# Side-chain swaps in a minibinder for a Bola-like protein

The target is a Bola-like protein from Basidiomycota: MPTTREDLEKAIHDSFRVSHLEIEDQSSGCGANYAIVLVSEDFEGKLSLAKHRMVNEALKEQISQMHAFSQKTFTPKQYEAYLAKGN

The starting minibinder is: GEDALVRPEGDPSGFRLRLTFQGQPFEAEIRRESATEVSITVRDARGREYRLRAPAAQASRALWALLDRIERELEAAQ

A model of the two together, with the target as the first chain:
């Protein structure tokens, strides 16, 4: 069964303390490709690769139904810095 | 079961994972080569490719090991 945006959002909230979340369906609504921006305190003290790994493990059931998954992962402080640079 | 990042047999599109790493985009592709084997390609922002083959059942483990190696190489180049 294809992952819906709602399923992905719920799985993310179930797994992480979410400070900010963006979800984009990049497959025109068919659920095959998603991109996220996830900001969480749970990423404190982690290197970039470790954060991406945490997300992939938490969402492995949802990701298994996709053809592509894109992610940006931030602590709240990193996200503030990211926004300050015009992003 | 099969690894979550491996597409079913007969799917030629493979699976793509895009992530940001030291401020730069990377794209990983996991493509099935046979019932039991995948190829994994990681492309960096400069177009450099890093490739390996792995058992399909170990695709995620192999991808993360490759990414770990790339991270160490990039840090060493700093």
């Amino acid at each position: 069964m294809p992952t819906t945006r709602e399923d992905l959002e719920k799985a993310i909230h179930d797994s992480f303390r979410v400070s900010h979340l963006e979800i984009e369906d990049q497959s025109s609504g068919c659920g095959a490709n998603y991109a996220i921006v996830l900001v969480s305190e749970d990423f404190e003290g982690k290197l970039s690769l470790a954060k991406h790994r945490m997300v992939n493990e938490a969402l492995k059931e949802q990701i298994s139904q996709m053809h592509a998954f894109s992610q940006k992962t931030f602590t709240p402080k990193q996200y503030e810095a990211y926004l300050a640079k015009g992003n | 079961g099969e690894d979550a990042l491996v597409r079913p047999e007969g799917d030629p599109s493979g699976f793509r994972l895009r992530l940001t790493f030291q401020g730069q985009p990377f794209e990983a592709e996991i493509r099935r080569e046979s019932a039991t084997e995948v190829s994994i390609t990681v492309r960096d922002a400069r177009g450099r490719e890093y490739r390996l083959r792995a058992p399909a059942a170990q695709a995620s483990r192999a991808l993360w090991a490759l990414l770990d190696r790339i991270e160490r190489e990039l840090e060493a180049a700093q």

All structures and binding changes here are computed predictions, not measurements.

## The binder's opening loop and first strand

The binder's Ala4 sits in a loop against the target's Lys60. Will the target be bound less tightly with lysine in place of Ala4?

Yes, far less tightly in the prediction, so the starting design remains the reference, the best so far on which each trial builds. The variant cannot be placed reliably on the target. Repulsion between the two lysines is a plausible cause.

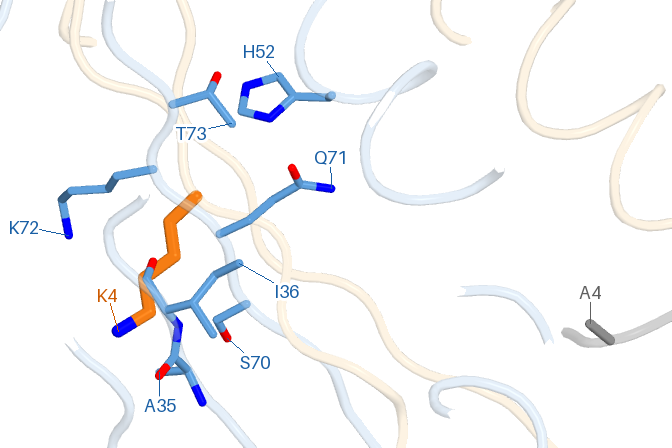
Lysine (orange) in place of Ala4 (gray), overlaid on the reference pose, with target residues in blue, including His52, Ser70 and Lys72. Dashes in these pictures mark polar contacts in a single prediction; the text counts only contacts that most of the models share.

Leu17, in the binder's first strand, touches the target's Asn56 and Phe69. Is the variant with phenylalanine in place of Leu17 predicted to be the better binder?

No, it is predicted to be far worse, and no dependable bound arrangement emerges. The space may suit a leucine yet be too tight for a rigid ring.

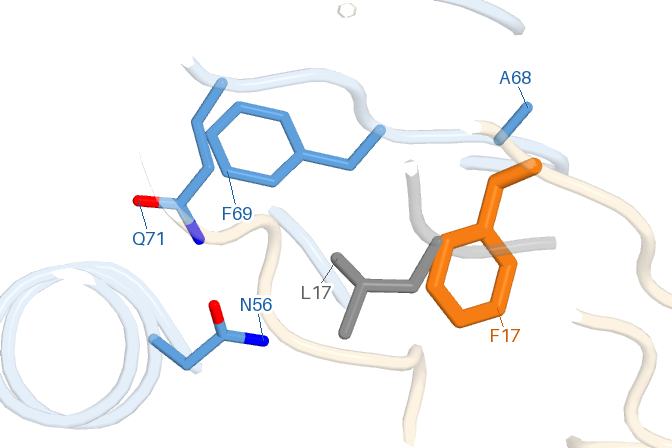
Phenylalanine in place of Leu17, overlaid on the reference pose, near the target's Asn56 and Phe69.

The binder's Ala4 meets the target's Lys60, while the backbone of its Thr20 hydrogen-bonds to the target's His52. Do proline in place of Ala4 and aspartate in place of Thr20 make the association less stable?

No, the modelled association becomes far more stable, and both swaps enter the reference. Both earlier contacts persist, and Asp20 now lies against the target's Lys72 in a salt bridge. Charge pairing may help, as may a loop stiffened by proline, but this trial cannot separate them.

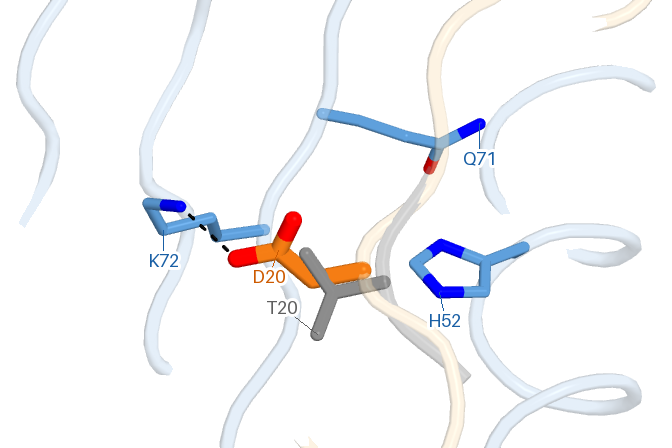
Aspartate in place of Thr20, with the target's His52, Gln71 and Lys72.

## The paired strands

The binder's Arg18 pairs backbone to backbone with the target's Phe69 and Gln71 and rests on its Ser70. How does phenylalanine in place of Arg18 look for binding?

Promising: predicted binding improves, and Phe18 joins the reference. It keeps the same partners, while the binder's Leu17 regains a contact with the target's Asn56 and some packing elsewhere is lost. The contacts offer no clear explanation, though a flat ring may cover Ser70 better than a flexible, charged chain.

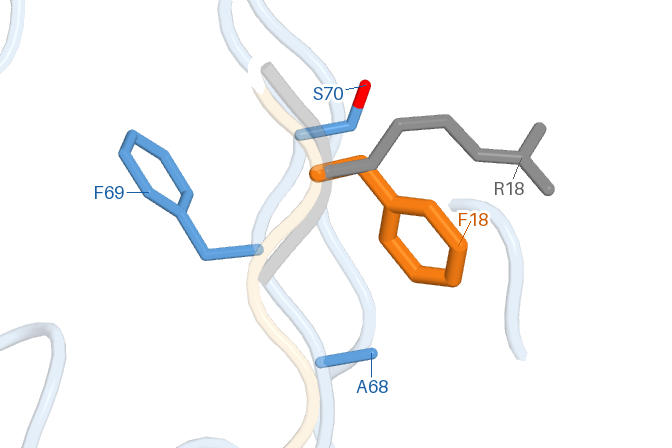
Phenylalanine in place of Arg18, with the target's Ala68, Phe69 and Ser70.

Further along the binder's strand, Leu19 touches the target's His52 and Gln71, and Asp20 bonds to the target's His52 and Lys72. What verdict would you give threonine in place of both Leu19 and Asp20?

Very unfavourable; predicted binding drops steeply, and the binder's placement becomes uncertain. Threonine has neither leucine's nonpolar reach nor aspartate's charge, so either loss could be responsible.

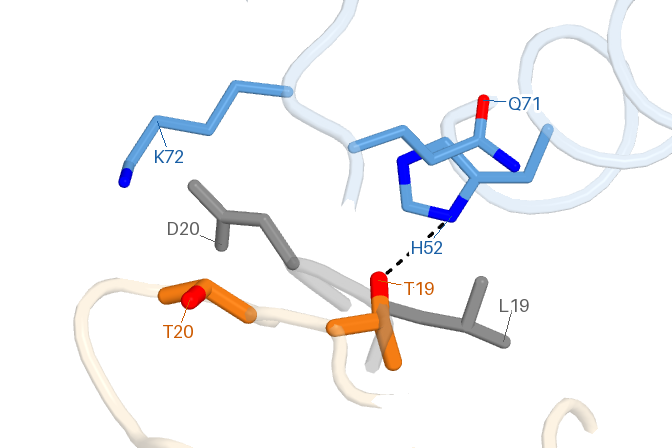
Threonines in place of Leu19 and Asp20, with the target's His52, Gln71 and Lys72.

## The target's His67 loop and neighbouring helices

From the binder's loop, Arg7 hydrogen-bonds to the target's backbone at Ser64 and Met66 and leans on its Ser64 and His67. The binder's Phe21 covers the target's Leu49. Will the target be bound less tightly with glutamate in place of Arg7 and serine in place of Phe21?

Yes, the prediction is for much looser binding. Glu7 bonds to the target's His67 and Ser21 to its Ser48, but the two backbone bonds and position 21's contact with Leu49 disappear. Glutamate cannot donate hydrogen bonds to carbonyls and serine offers little nonpolar surface, so both swaps may contribute.

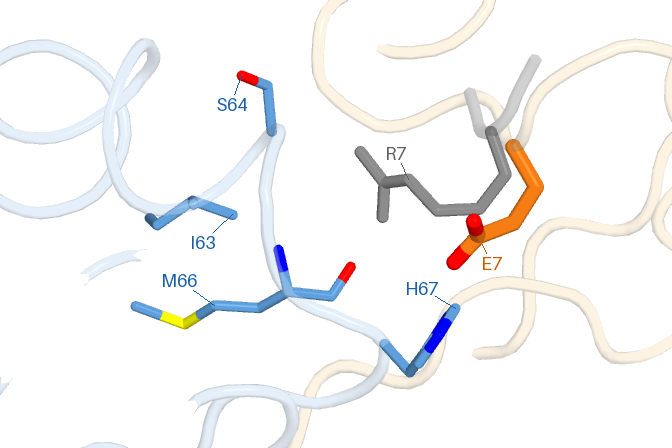
Glutamate in place of Arg7, with the target's Ser64, Met66 and His67.

The binder's Arg7 holds the target's backbone at Ser64 and Met66, and its Arg16 pairs through the main chain with the target's His67 and Phe69. Do glutamine in place of Arg7 and leucine in place of Arg16 give a better predicted binder?

No, it is predicted worse. Gln7 keeps the Met66 bond but loses the one to Ser64, while Leu16 preserves the pairing and reaches the target's Ala68. Glutamine may be too short to replace arginine fully, although either swap could carry the cost.

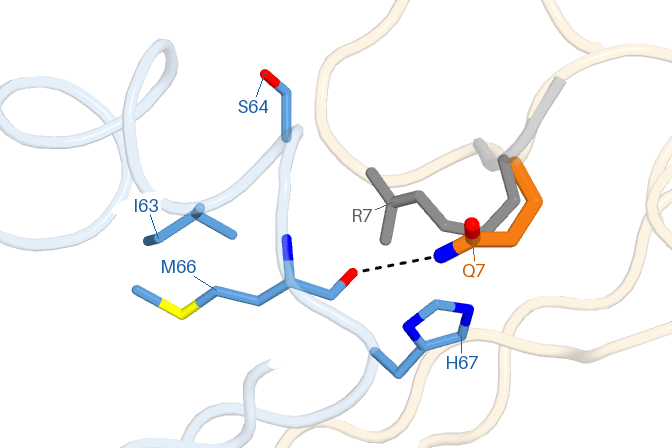
Glutamine in place of Arg7, with the target's Ser64, Met66 and His67.

The binder's Leu17 lies against Asn56 in a target helix and Phe69 in a target strand. Does lysine in place of Leu17 make the association less stable?

Yes, it is computed to be far less stable, with no trustworthy pose from which to read contacts. Burying a charge beside Phe69 is probably costly. With phenylalanine also faring badly, this position appears sensitive to both shape and polarity.

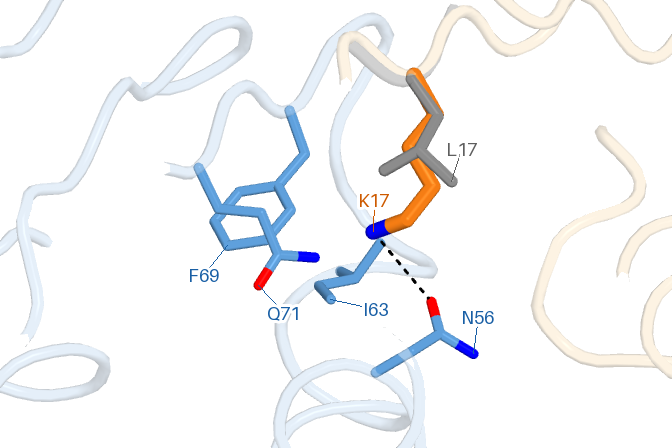
Lysine in place of Leu17, with the target's Asn56, Ile63 and Phe69.

## Across the binder's sheet and adjoining loop

Tyr50, in the binder's fourth strand, makes no lasting contact with the target. How does arginine in place of Tyr50 look for binding?

Unremarkable, with predicted binding about the same, so the reference keeps tyrosine. Arg50 does not engage the target either, which probably explains the tolerance.

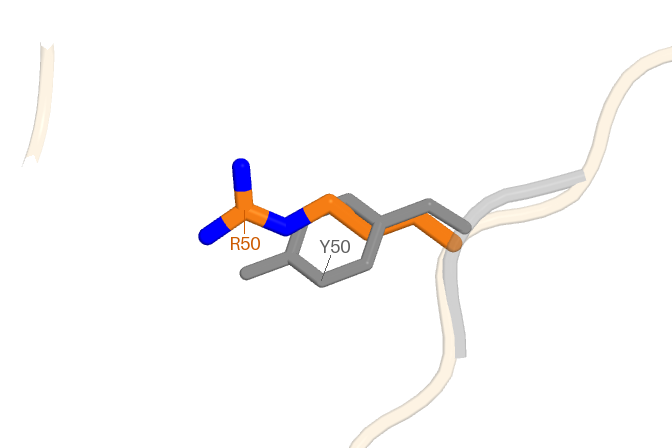
Arginine in place of Tyr50, with no target residue near enough to draw.

The binder's Arg16 meets the target's His67 and Phe69 through backbone hydrogen bonds. What verdict would you give methionine in place of Arg16?

Unfavourable; predicted binding goes down. Met16 keeps those bonds and adds a contact with the target's Ala68, as leucine did. These contacts do not explain the decline, but arginine's charge or ease of solvation may matter here.

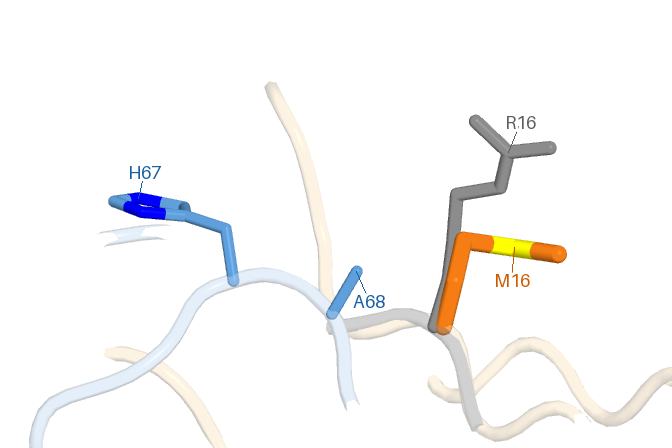
Methionine in place of Arg16, with the target's His67 and Ala68.

Ser13, in the binder's loop, rests against the target's His67. Will the target be bound less tightly with asparagine in place of Ser13?

No, about equally tightly in the prediction, and the reference stands. Asn13 still touches His67, while one bond from the binder's Arg7 shifts along the target's backbone from Ser64 to Ile63. One small polar residue seems to serve as well as another.

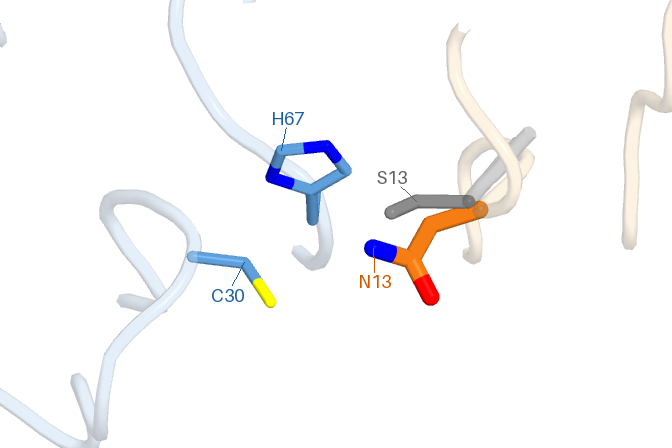
Asparagine in place of Ser13, with the target's Cys30 and His67.

The binder's Leu19 spans the target's His52 and Gln71. Is the variant with valine in place of Leu19 predicted to be the better binder?

No, it is predicted far worse. Val19 reaches His52 but no longer Gln71. Valine is nonpolar and suits strands, so its shorter reach is the likely problem, one that threonine may have shared.

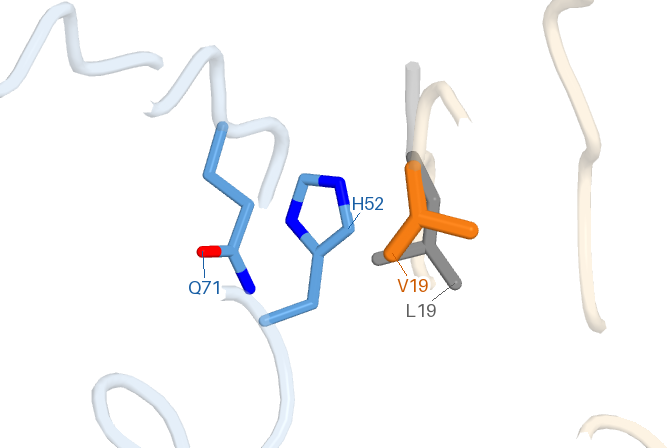
Valine in place of Leu19, with the target's His52 and Gln71.

The binder's Phe18 lies over the target's Ser70 and pairs with its Phe69 and Gln71. Does threonine in place of Phe18 make the association less stable?

Yes, the modelled association is much less stable. Thr18 retains those contacts, but the binder's Arg7, Phe15 and Leu17 lose packing against the target's Ser64, Phe69 and Asn56, respectively. A large side chain here may help seat the whole strand.

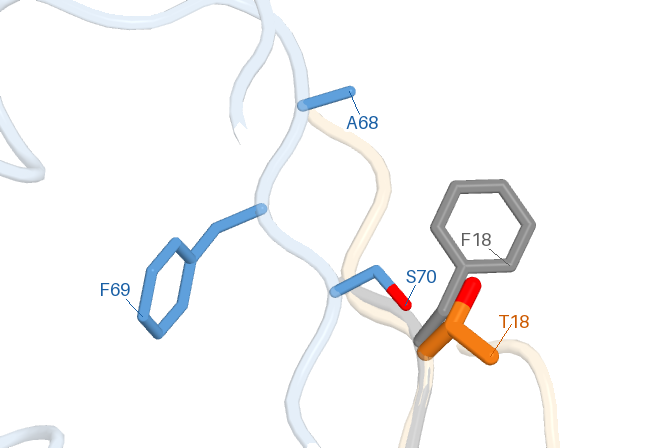
Threonine in place of Phe18, with the target's Ala68, Phe69 and Ser70.

## The two ends of the interface

In the binder's loop, Pro4 touches the target's Lys60. How does histidine in place of Pro4 look for binding?

Unremarkable: computed binding is essentially unchanged, and proline stays. His4 keeps the Lys60 contact, touches the target's Ile63 and hydrogen-bonds to its Asn56, which the binder's Leu17 no longer reaches. Gains and losses may cancel, and histidine, unlike lysine, is mostly uncharged.

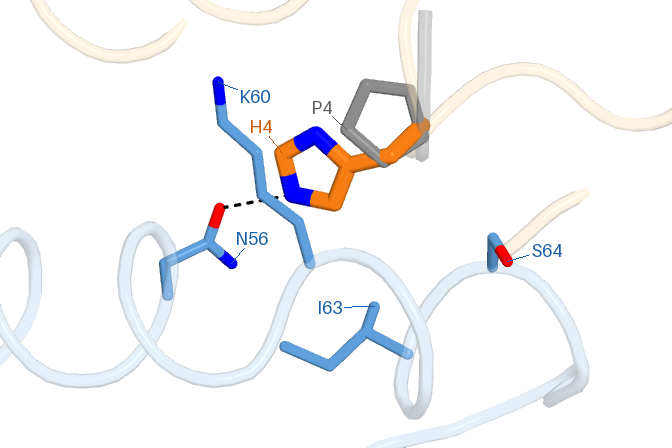
Histidine in place of Pro4, with the target's Asn56, Lys60 and Ile63.

The binder's Ser13 borders the target's His67. What verdict would you give aspartate in place of Ser13?

Neutral; predicted binding is flat, and the reference keeps serine. Asp13 holds the same contact, and the binder's Arg7 adds a bond to the target's backbone at Ile63. This position seems to accept a negative charge without profiting from it.

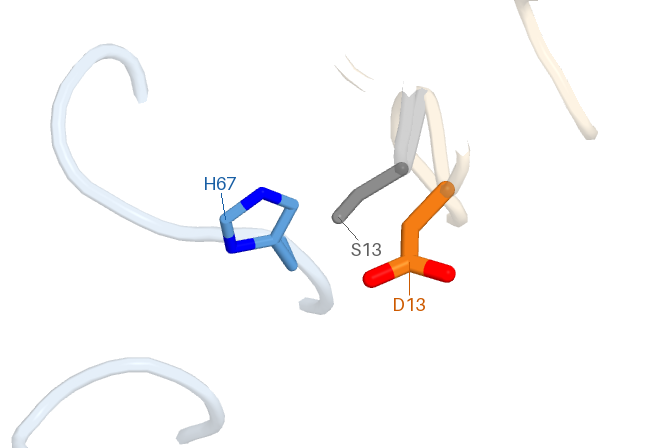
Aspartate in place of Ser13, with the target's His67.

The binder's Arg7 bonds to the target's Ser64 and Met66, and its Asp20 forms a salt bridge with the target's Lys72. Will the target be bound less tightly with methionine in place of Arg7 and leucine in place of Asp20?

Yes, binding is predicted to weaken. Met7 touches only the target's His67. Leu20 lies against the target's Lys72 and Phe74, with its backbone bonded to the target's Ser48 and His52. The new contacts apparently do not repay the lost hydrogen bonds and salt bridge, though neither swap is isolated.

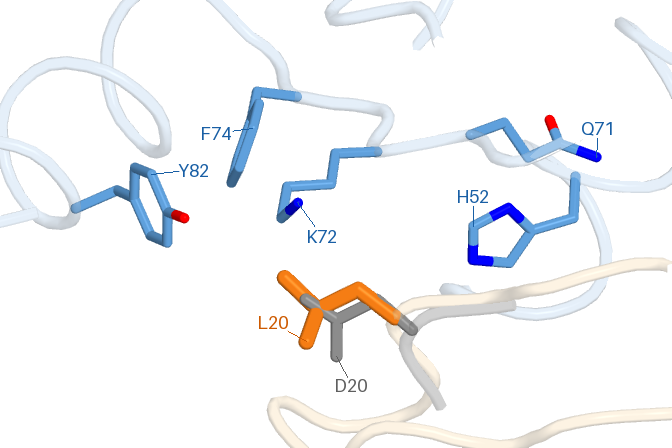
Leucine in place of Asp20, with the target's His52, Lys72 and Phe74.

Phe21, in the binder's first strand, sits on Leu49 in a target helix. Is the variant with leucine in place of Phe21 predicted to be the better binder?

Yes, it is predicted better and becomes the reference. Leu21 still meets Leu49, while the binder's Leu17 and Leu19 lose touch with the target's Asn56 and Gln71, respectively. The contacts do not account for the gain; a smaller nonpolar side chain may simply fit more comfortably.

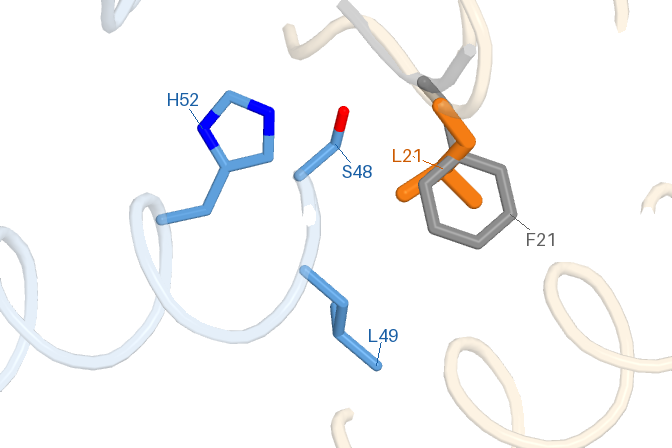
Leucine in place of Phe21, with the target's Ser48, Leu49 and His52.

## The interface as a whole

The best design carries Pro4, Phe18, Asp20 and Leu21 and is predicted to bind far better than the start, through a confidently modelled interface.

Its sequence is: GEDPLVRPEGDPSGFRLFLDLQGQPFEAEIRRESATEVSITVRDARGREYRLRAPAAQASRALWALLDRIERELEAAQ

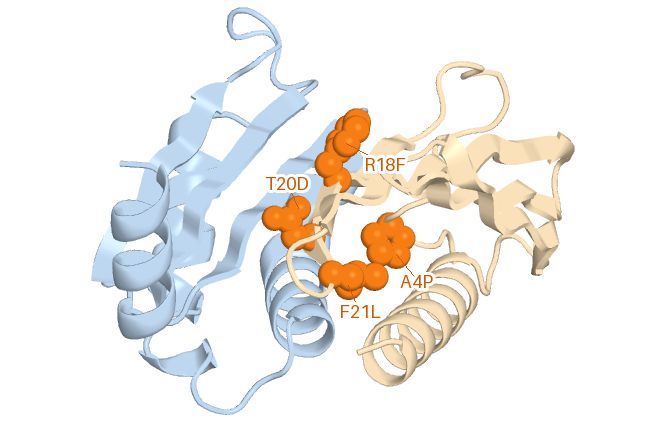
The final complex, with the target pale blue, the binder pale orange and side chains that differ from the start as orange spheres.

The predictions favour a binder strand whose residues 16 and 18 pair with the target's backbone at His67, Phe69 and Gln71. Along that strand they prefer arginine at 16, phenylalanine at 18, and leucines at 17, 19 and 21, facing the target's Phe69, His52 and Leu49. The binder's Phe15 and Trp64, never swapped, add broad aromatic contact.

Around this core, the favoured designs have arginine at binder position 7 to bond with the target's backbone, and aspartate at 20 opposite the target's Lys72, though the evidence for both comes from paired swaps. Binder position 4 accepts proline or histidine, and position 13 tolerates small polar residues.

In the binder, the predictions argue against lysine at 4, a ring or positive charge at 17, short branched side chains at 18 or 19, and a nonpolar replacement for Arg16.